# Tuning a minibinder against an actinomycete DUF3052 protein

The target is a DUF3052 domain-containing protein from Actinomycetes: MNTPAPPSADSGSDGSGTVERLGFAAEQIVQEFGWDEDVDNDFRFAVEDLIGSELEDEDYTGETDAVVFWWRADDGDLTDALINLVGVVEEGGFVVALTPKDRDAGAVDPAEIDEASGTAGLHTAGAFNASPSWRATKLVTPKGRR

The starting minibinder has 90 residues: SRVLRPRLVLVRMSLVLPGAAEPEDLLRPEFRRRILEAFAEFLRENEEALRRGGAEISIRLRRRVRKGRDFIEIVFTLRYEEEVEVEEEQ

Structure prediction before any mutation:
Amino acid sequence: MNTPAPPSADSGSDGSGTVERLGFAAEQIVQEFGWDEDVDNDFRFAVEDLIGSELEDEDYTGETDAVVFWWRADDGDLTDALINLVGVVEEGGFVVALTPKDRDAGAVDPAEIDEASGTAGLHTAGAFNASPSWRATKLVTPKGRR
Amino acid sequence: SRVLRPRLVLVRMSLVLPGAAEPEDLLRPEFRRRILEAFAEFLRENEEALRRGGAEISIRLRRRVRKGRDFIEIVFTLRYEEEVEVEEEQ
């Protein structure tokens, strides 16, 4: 039996504080990739409430300010997926990668996220406890890039 | 001092219907049953808020795509106000 997780500055249970810290804000257009039945709907709703609109699906072709990206280790090649997302998100935007936590099926090693993001031209800008089952990693484009 | 202020509350439930790609698919009996069961659960979980009156329920259908397949997502939303006592800054 696991002991209760120790409290931390990000251990709050509601998703609204976390989504603000991730950088979601009113009037952003946020596109969702990797949706499946296992996603955390409280997190999705918190993002939508903050940005004031629904998440766009994978078929959206307009301007995208940020991406919510659900990824499990068996979804394929993380580096290739991130390279595609760099092409989707507007310059100066960000990607939040949601991966299953360490003990759950499909967990992703943080070092693998760092390596894949670096190869795709993204930088890790923090990791957050997004929900009971999901860890969020914020990935940003380099400042000053054209 | 202590004052009452309204707080807007939103409660939502998402239902995904695998195999339902178009709105007319929702007419099939198995999907109707699943929709009614989910809605009943949503109402049961929010019985207290519904008894207060003035609550608004809305239902949205939206399309999601995963690995080239379409899904219909149904989102039930309950919206209501409650008054809470808060301590005002001195």
């Amino acid at each position: 039996m696991n002991t209760p997780a120790p409290p931390s500055a990000d251990s709050g249970s509601d998703g609204s504080g976390t989504v603000e810290r991730l950088g979601f804000a009113a009037e952003q257009i946020v596109q969702e990739f990797g949706w499946d039945e296992d996603v955390d709907n409280d997190f999705r709703f918190a993002v939508e409430d903050l940005i004031g609109s629904e998440l766009e699906d994978e078929d959206y072709t307009g301007e995208t300010d940020a991406v919510v990206f659900w990824w499990r280790a068996d979804d394929g090649d993380l580096t290739d997926a991130l390279i595609n997302l760099v092409g989707v998100v507007e310059e100066g935007g960000f990607v939040v990668a949601l991966t299953p936590k360490d003990r759950d099926a499909g967990a992703v090693d943080p070092a693998e996220i760092d390596e894949a993001s670096g190869t795709a031209g993204l930088h890790t800008a923090g990791a957050f406890n997004a929900s009971p089952s999901w860890r969020a990693t914020k990935l940003v484009t380099p400042k000053g890039r054209r | 001092s202590r004052v009452l202020r309204p707080r807007l509350v939103l409660v939502r439930m998402s239902l995904v219907l695998p195999g339902a790609a178009e709105p007319e698919d929702l007419l099939r009996p198995e999907f109707r049953r699943r929709i009614l069961e989910a809605f009943a659960e949503f109402l049961r979980e929010n019985e207290e808020a519904l008894r207060r009156g003035g609550a608004e329920i809305s239902i949205r259908l939206r399309r999601r795509v995963r690995k080239g397949r379409d899904f219909i997502e149904i989102v039930f939303t309950l919206r209501y106000e409650e008054e809470v006592e808060v301590e005002e800054e001195q």

The site is mostly acidic. Target E32, D36, E48, D49, E54 and D75 share the surface with the aromatic W35 and F45 and the basic R44 and R72. The binder meets it with three strands, presenting R12, S14 and V16 from the first, R60, R62, R64 and R66 from the second, and F71, E73 and V75 from the third.

All structures here are computed, and each outcome comes from assessing a modelled interface rather than from a measurement.

## Design 1: L10I and R63E

Together, L10I in strand 1 and R63E in strand 2 are predicted to diminish binding. Binder L10 only grazes target D49, and I10 has no stable partner. Position 63 stays at the fringe of target D57.

The binder shifts, gaining backbone hydrogen bonds to target D57 and E58, while its R64 leaves target W35 and its R66 loses target G34 and D75. Reversing a positive charge beside an acidic surface could be responsible, but neither replacement is isolated. Both are dropped.

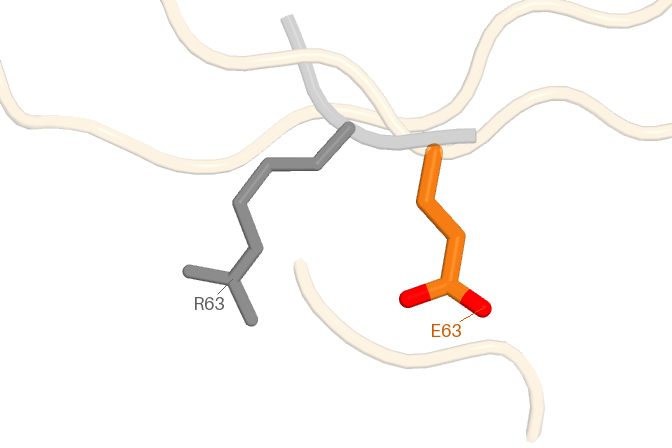
R63E, with no target residue near enough to draw; close-ups show the old side chain in gray, the new in orange and any target residues in blue. Dashes in these pictures mark polar contacts in a single prediction; the description keeps to bonds found in a majority of the models.

## Design 2: M13Q

M13Q in strand 1 leaves predicted affinity about the same. Neither side chain holds a contact with the target. Neighbours along a strand usually point in opposite directions, so with binder positions 12 and 14 facing the site, 13 probably faces away. The starting design remains the parent sequence.

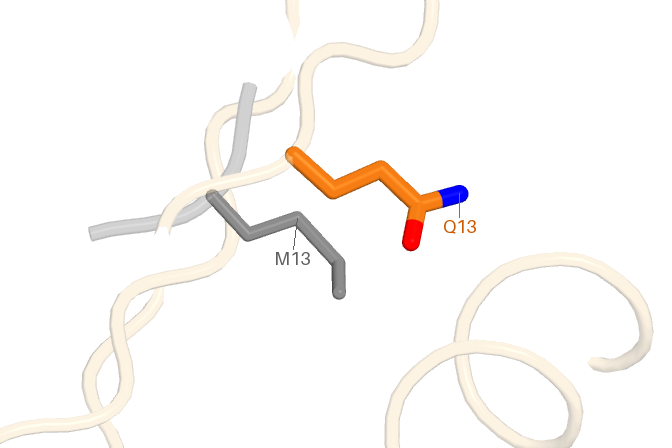
M13Q, with no target residue within drawing range.

## Design 3: R66F

R66F in strand 2 is predicted to boost binding. Arginine lies against target G34 and W35, hydrogen bonds to the W35 backbone and forms salt bridges with D36 and D75, though it also sits near the like charge of target R72. Phenylalanine instead rests against target E32, W35, D57 and E58.

As the binder shifts, its V65 backbone gains hydrogen bonds to target D57 and E58, and its R64 loses target E32 and W35. The ring's fit and the backbone bonds seem to outweigh the lost charge pairs. R66F joins the parent sequence.

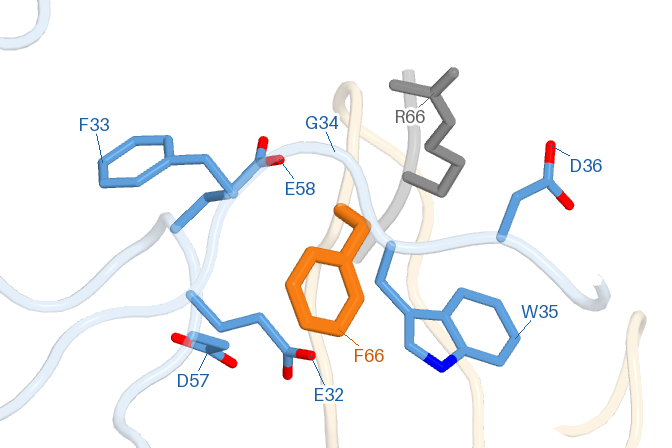
R66F among target E32, G34, W35, D36, D57 and E58.

## Design 4: F66M

With F66M, predicted affinity decreases. Methionine reaches the same target residues as phenylalanine, and salt bridges even appear from binder R64 to target E32 and from binder R69 to target D36. The contacts therefore don't explain the decline, although a flexible chain may fill this spot less well than a flat ring. F66 stays.

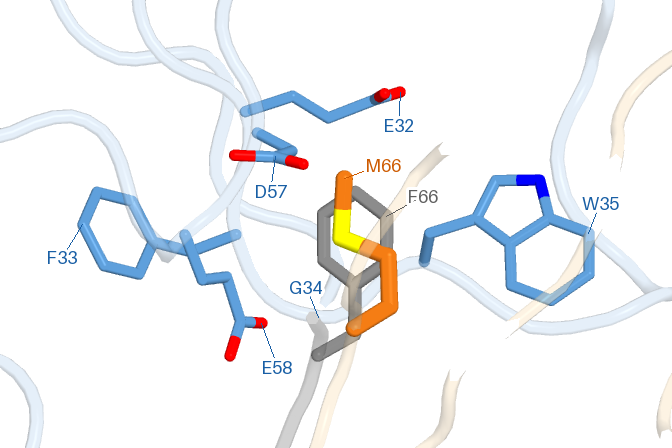
F66M beside target E32, W35, D57 and E58.

## Design 5: R64Y

R64Y in strand 2 is predicted to diminish binding sharply. In the parent sequence, R64 hydrogen bonds to the backbone of target L55 despite lying near target R44. The tyrosine variant cannot be placed reliably, so its contacts are unknown. It may lose that bond or struggle to fit a ring among its present neighbours. The replacement is not kept.

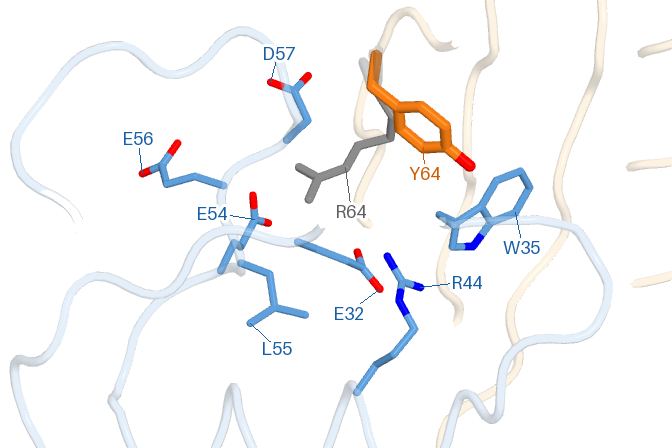
R64Y overlaid on the parent's pose, near target E32, W35, R44 and L55.

## Design 6: R12K, M13Q and R64Y

Combining R12K, M13Q and R64Y causes a large decrease in predicted affinity. Binder R12 normally lies on target F45 and pairs with D49, M13 skims target F45, and R64 bonds to target L55. No dependable arrangement emerges for the variant. Because R64Y alone causes a large drop, this says little about lysine at 12. None of the three carries forward.

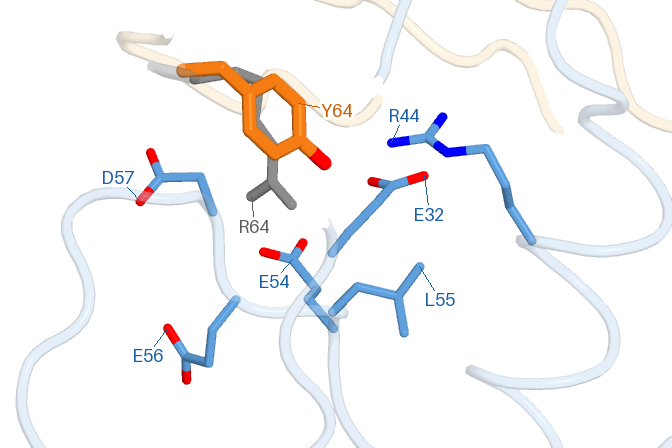
R64Y from this variant, superimposed on the parent's pose beside target R44, E54 and L55.

## Design 7: M13Q and R64Y

The pair M13Q and R64Y is also predicted to diminish binding greatly. The binder's placement is again uncertain. M13Q is neutral in design 2, so suspicion falls on replacing R64 and its bond to target L55. The parent sequence is unchanged.

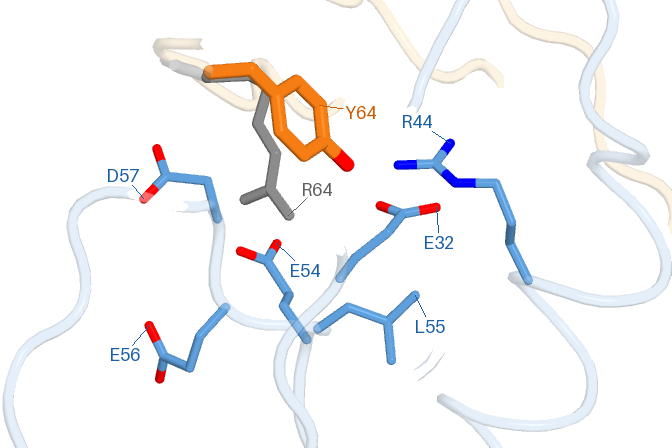
R64Y mapped onto the parent's pose, with target E32, R44, L55 and D57.

## Design 8: F66L

Predicted affinity decreases steeply with F66L. Leucine keeps the contact with target W35 but loses those with E32, D57 and E58. Hydrophobicity alone appears insufficient here: the short, branched chain covers less of the site than methionine, and neither matches phenylalanine's outcome. F66 is retained.

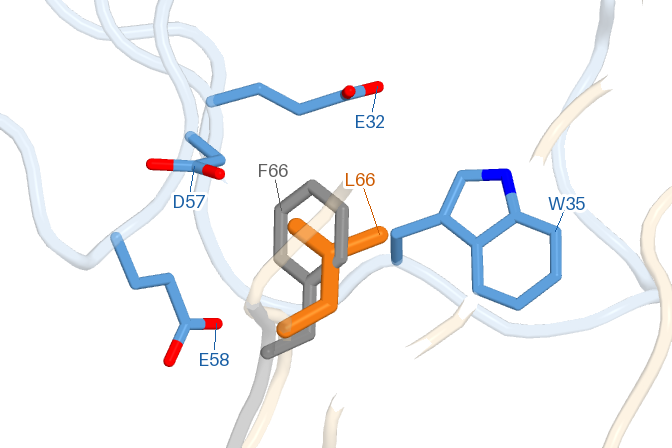
F66L with target E32, W35, D57 and E58, the old binder overlaid on the new pose.

## Design 9: R62D

R62D in strand 2 is predicted to diminish binding severely. Arginine forms salt bridges with target E48 and E54, while the aspartate variant has no trustworthy docking position. A short, negative side chain would probably be repelled by those same glutamates, at a cost that nearby target R44 cannot offset. R62 stays.

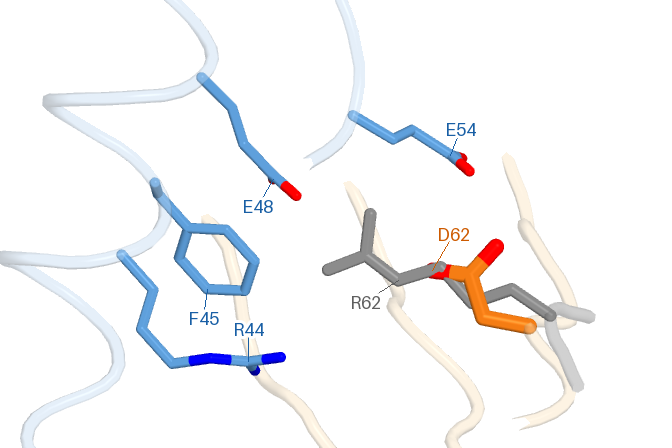
R62D laid over the parent's pose, near target R44, F45, E48 and E54.

## Design 10: R12Q

With R12Q in strand 1, predicted affinity decreases greatly. Arginine does two jobs, resting against target F45 and pairing with target D49. Glutamine is shorter and neutral, so it cannot form that salt bridge. The variant's placement is too uncertain to read, but the result suggests that charge, reach or both matter here. It is discarded.

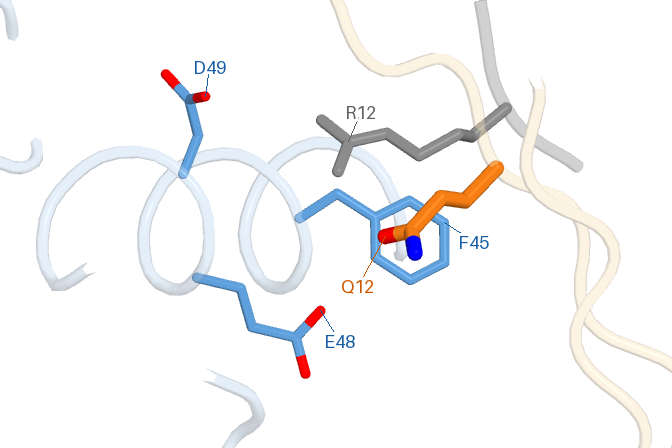
R12Q beside target F45, E48 and D49.

## Design 11: R12F, F66D and K67N

R12F, F66D and the loop replacement K67N are together predicted to diminish binding by a wide margin. They remove the charge that pairs with target D49, put an acid where a ring meets target E32, D57 and E58, and alter a residue whose backbone bonds to target E58. Less positive charge plausibly suits this site poorly, but without a reliable complex the blame cannot be divided. All three are dropped.

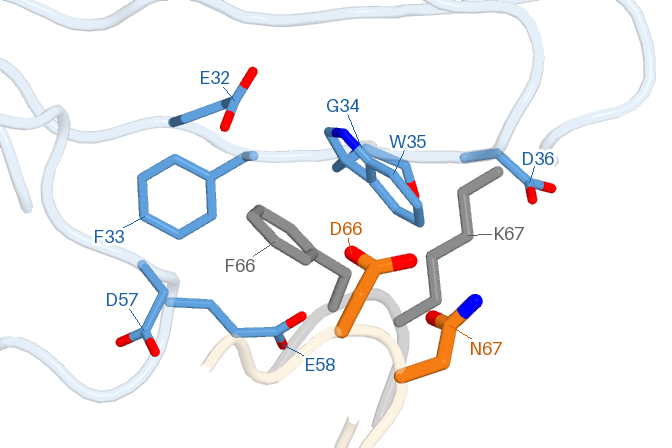
F66D and K67N near target E32, W35, D36, D57 and E58.

## Design 12: R12A, R62Q and K67H

R12A, R62Q and K67H bring a large decrease in predicted affinity. The binder adopts a different pose, with A12 just brushing target F128 and neither Q62 nor H67 finding a lasting partner. The salt bridges from binder positions 12 and 62 to target D49, E48 and E54 are gone, which suggests that they help locate the strands. The parent sequence stands.

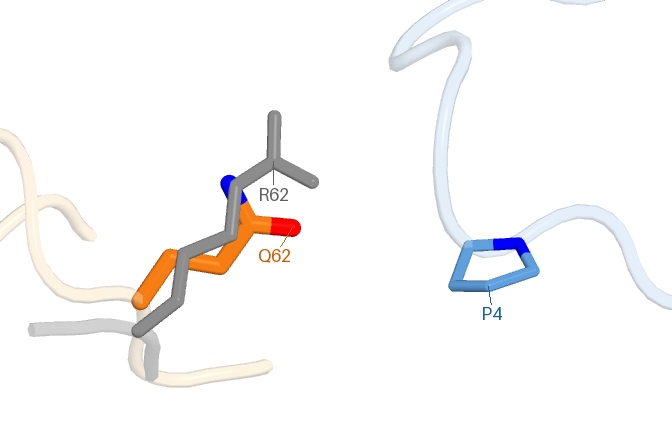
R62Q near target P4, with the old binder superimposed on the new pose.

## Design 13: A40G, R64Y and F66R

A40G in helix 2, R64Y and the reversion F66R are together predicted to boost binding. Binder position 40 has no consistent target contact before or after. In a shifted pose, Y64 lies against target W35 and hydrogen bonds to target R44, where arginine had bonded to target L55 and crowded a like charge. R66 gives up the phenylalanine contacts and returns to target G34, D36 and D75.

Elsewhere, binder S14 gains a hydrogen bond to target N41, binder R60 takes over target E48 from R62, and the binder's V65 backbone bonds disappear.

Compare designs 5 to 7, where Y64 accompanies F66. Both rings can use target W35, so they may compete for it or favor incompatible poses, though a contribution from A40G cannot be excluded. All three replacements enter the parent sequence.

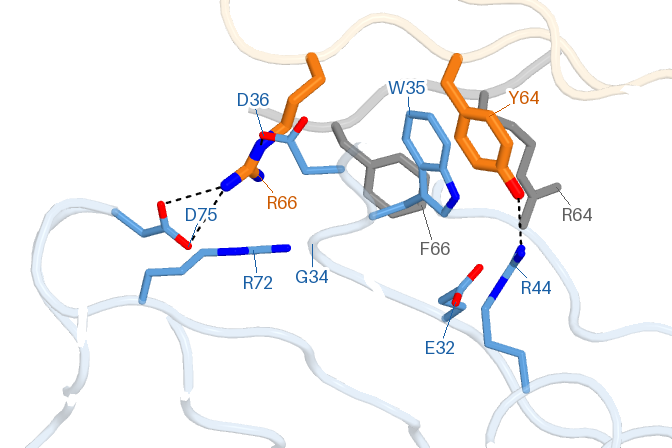
F66R and R64Y with target G34, W35, D36, R44 and D75, the old binder overlaid on the new pose.

## Design 14: R60K and F71W

When R60K in strand 2 accompanies F71W in strand 3, predicted affinity decreases sharply. K60 keeps the salt bridge to target E54 but loses E48. Binder R62 picks up target E48 while releasing E54 and the L55 backbone, and binder S14 loses its bond to target N41. W71 touches target W35 and E37, just as F71 does.

Lysine may be unable to span both glutamates as arginine's broad tip can, or the bulkier tryptophan may disturb the fit. Neither is tested alone, and neither is kept.

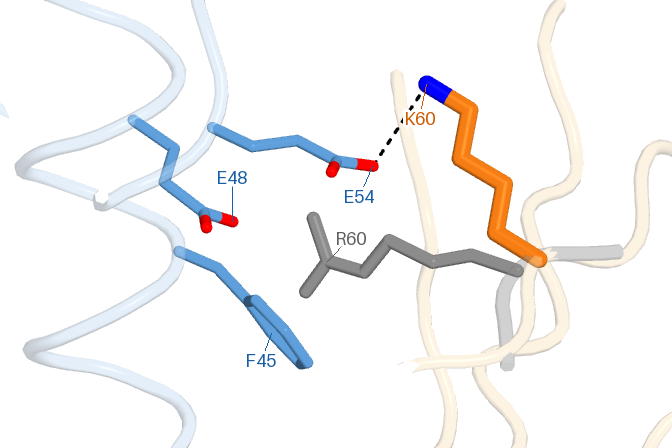
R60K beside target F45, E48 and E54.

## Design 15: R12K and S14A

With R12K and S14A in strand 1, predicted affinity increases. K12 preserves the contacts with target F45 and D49 and adds a salt bridge to E48. A14 trades serine's hydrogen bond to target N41 for nonpolar contact with target F45.

Unlike glutamine, lysine retains a long chain and a positive tip, while alanine's methyl group suits an aromatic neighbour. Either could supply the gain, and both join the parent sequence.

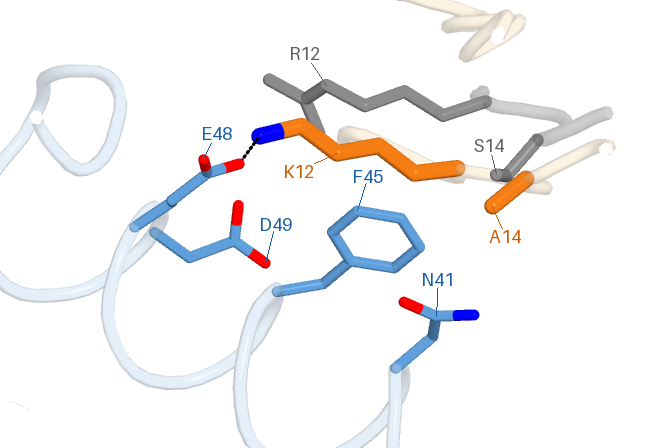
R12K and S14A with target N41, F45, E48 and D49.

## Design 16: M13Q

In this background, M13Q has no appreciable effect on predicted binding. Methionine and glutamine each make only glancing contact with target F45, consistent with a peripheral position. M13 stays.

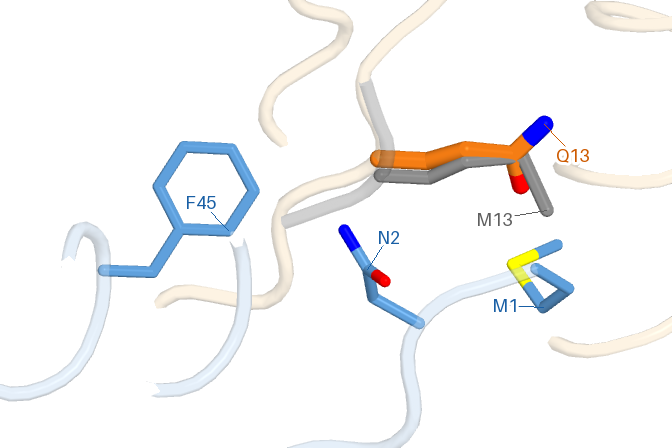
M13Q near target M1, N2 and F45.

## Design 17: A49I

Predicted affinity holds roughly steady with A49I in the binder's helix 2. Neither residue engages the target, so the added bulk presumably has nothing to offer the interface. The parent sequence keeps A49.

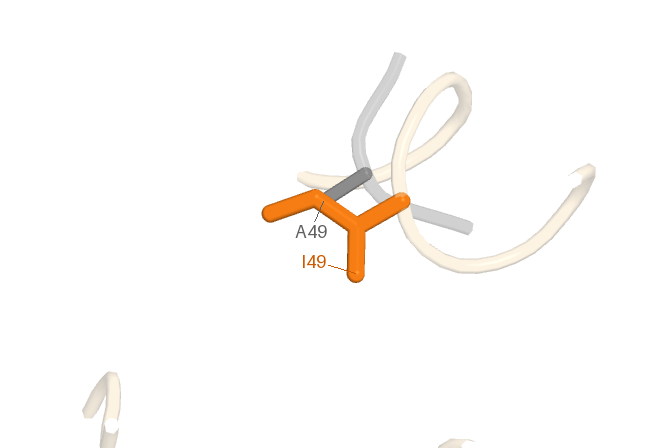
A49I, with no target residue close enough to show.

## The resulting design and what the target favors

Design 15 is the best overall: SRVLRPRLVLVKMALVLPGAAEPEDLLRPEFRRRILEAFGEFLRENEEALRRGGAEISIRLRRYVRKGRDFIEIVFTLRYEEEVEVEEEQ

It differs from the start by R12K, S14A, A40G and R64Y. Its predicted binding is far better, and its interface is modelled with confidence.

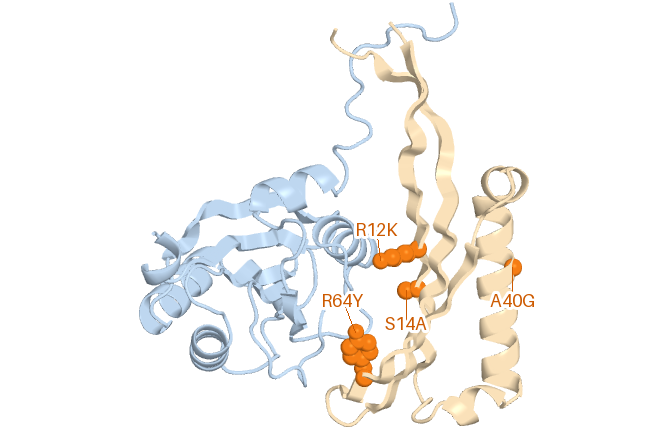
The final complex, with the target pale blue, the binder pale orange and side chains that differ from the start as orange spheres.

The predictions favor long, positive side chains facing the target's acids. Binder K12 pairs with target E48 and D49, binder R60 with target E48 and E54, and binder R62 with target E54. Further along, binder R66, K67 and R69 engage the patch formed by target D36, E37 and D75.

The target's aromatics favor nonpolar company: binder V16, Y64 and F71 around W35, and binder A14, V75 and the stem of K12 against F45. Target R44 takes a salt bridge from binder E73 and a hydrogen bond from Y64.

Binder positions 64 and 66 are best chosen together, since the predictions favor R64 with F66 and, more so, Y64 with R66 in the G40 background. They disfavor Y64 with F66, methionine or leucine in place of F66, removing the positive charge at 12, reversing it at 62, and combining R60K with F71W. The replacements tried alone at binder positions 13 and 49 make little predicted difference.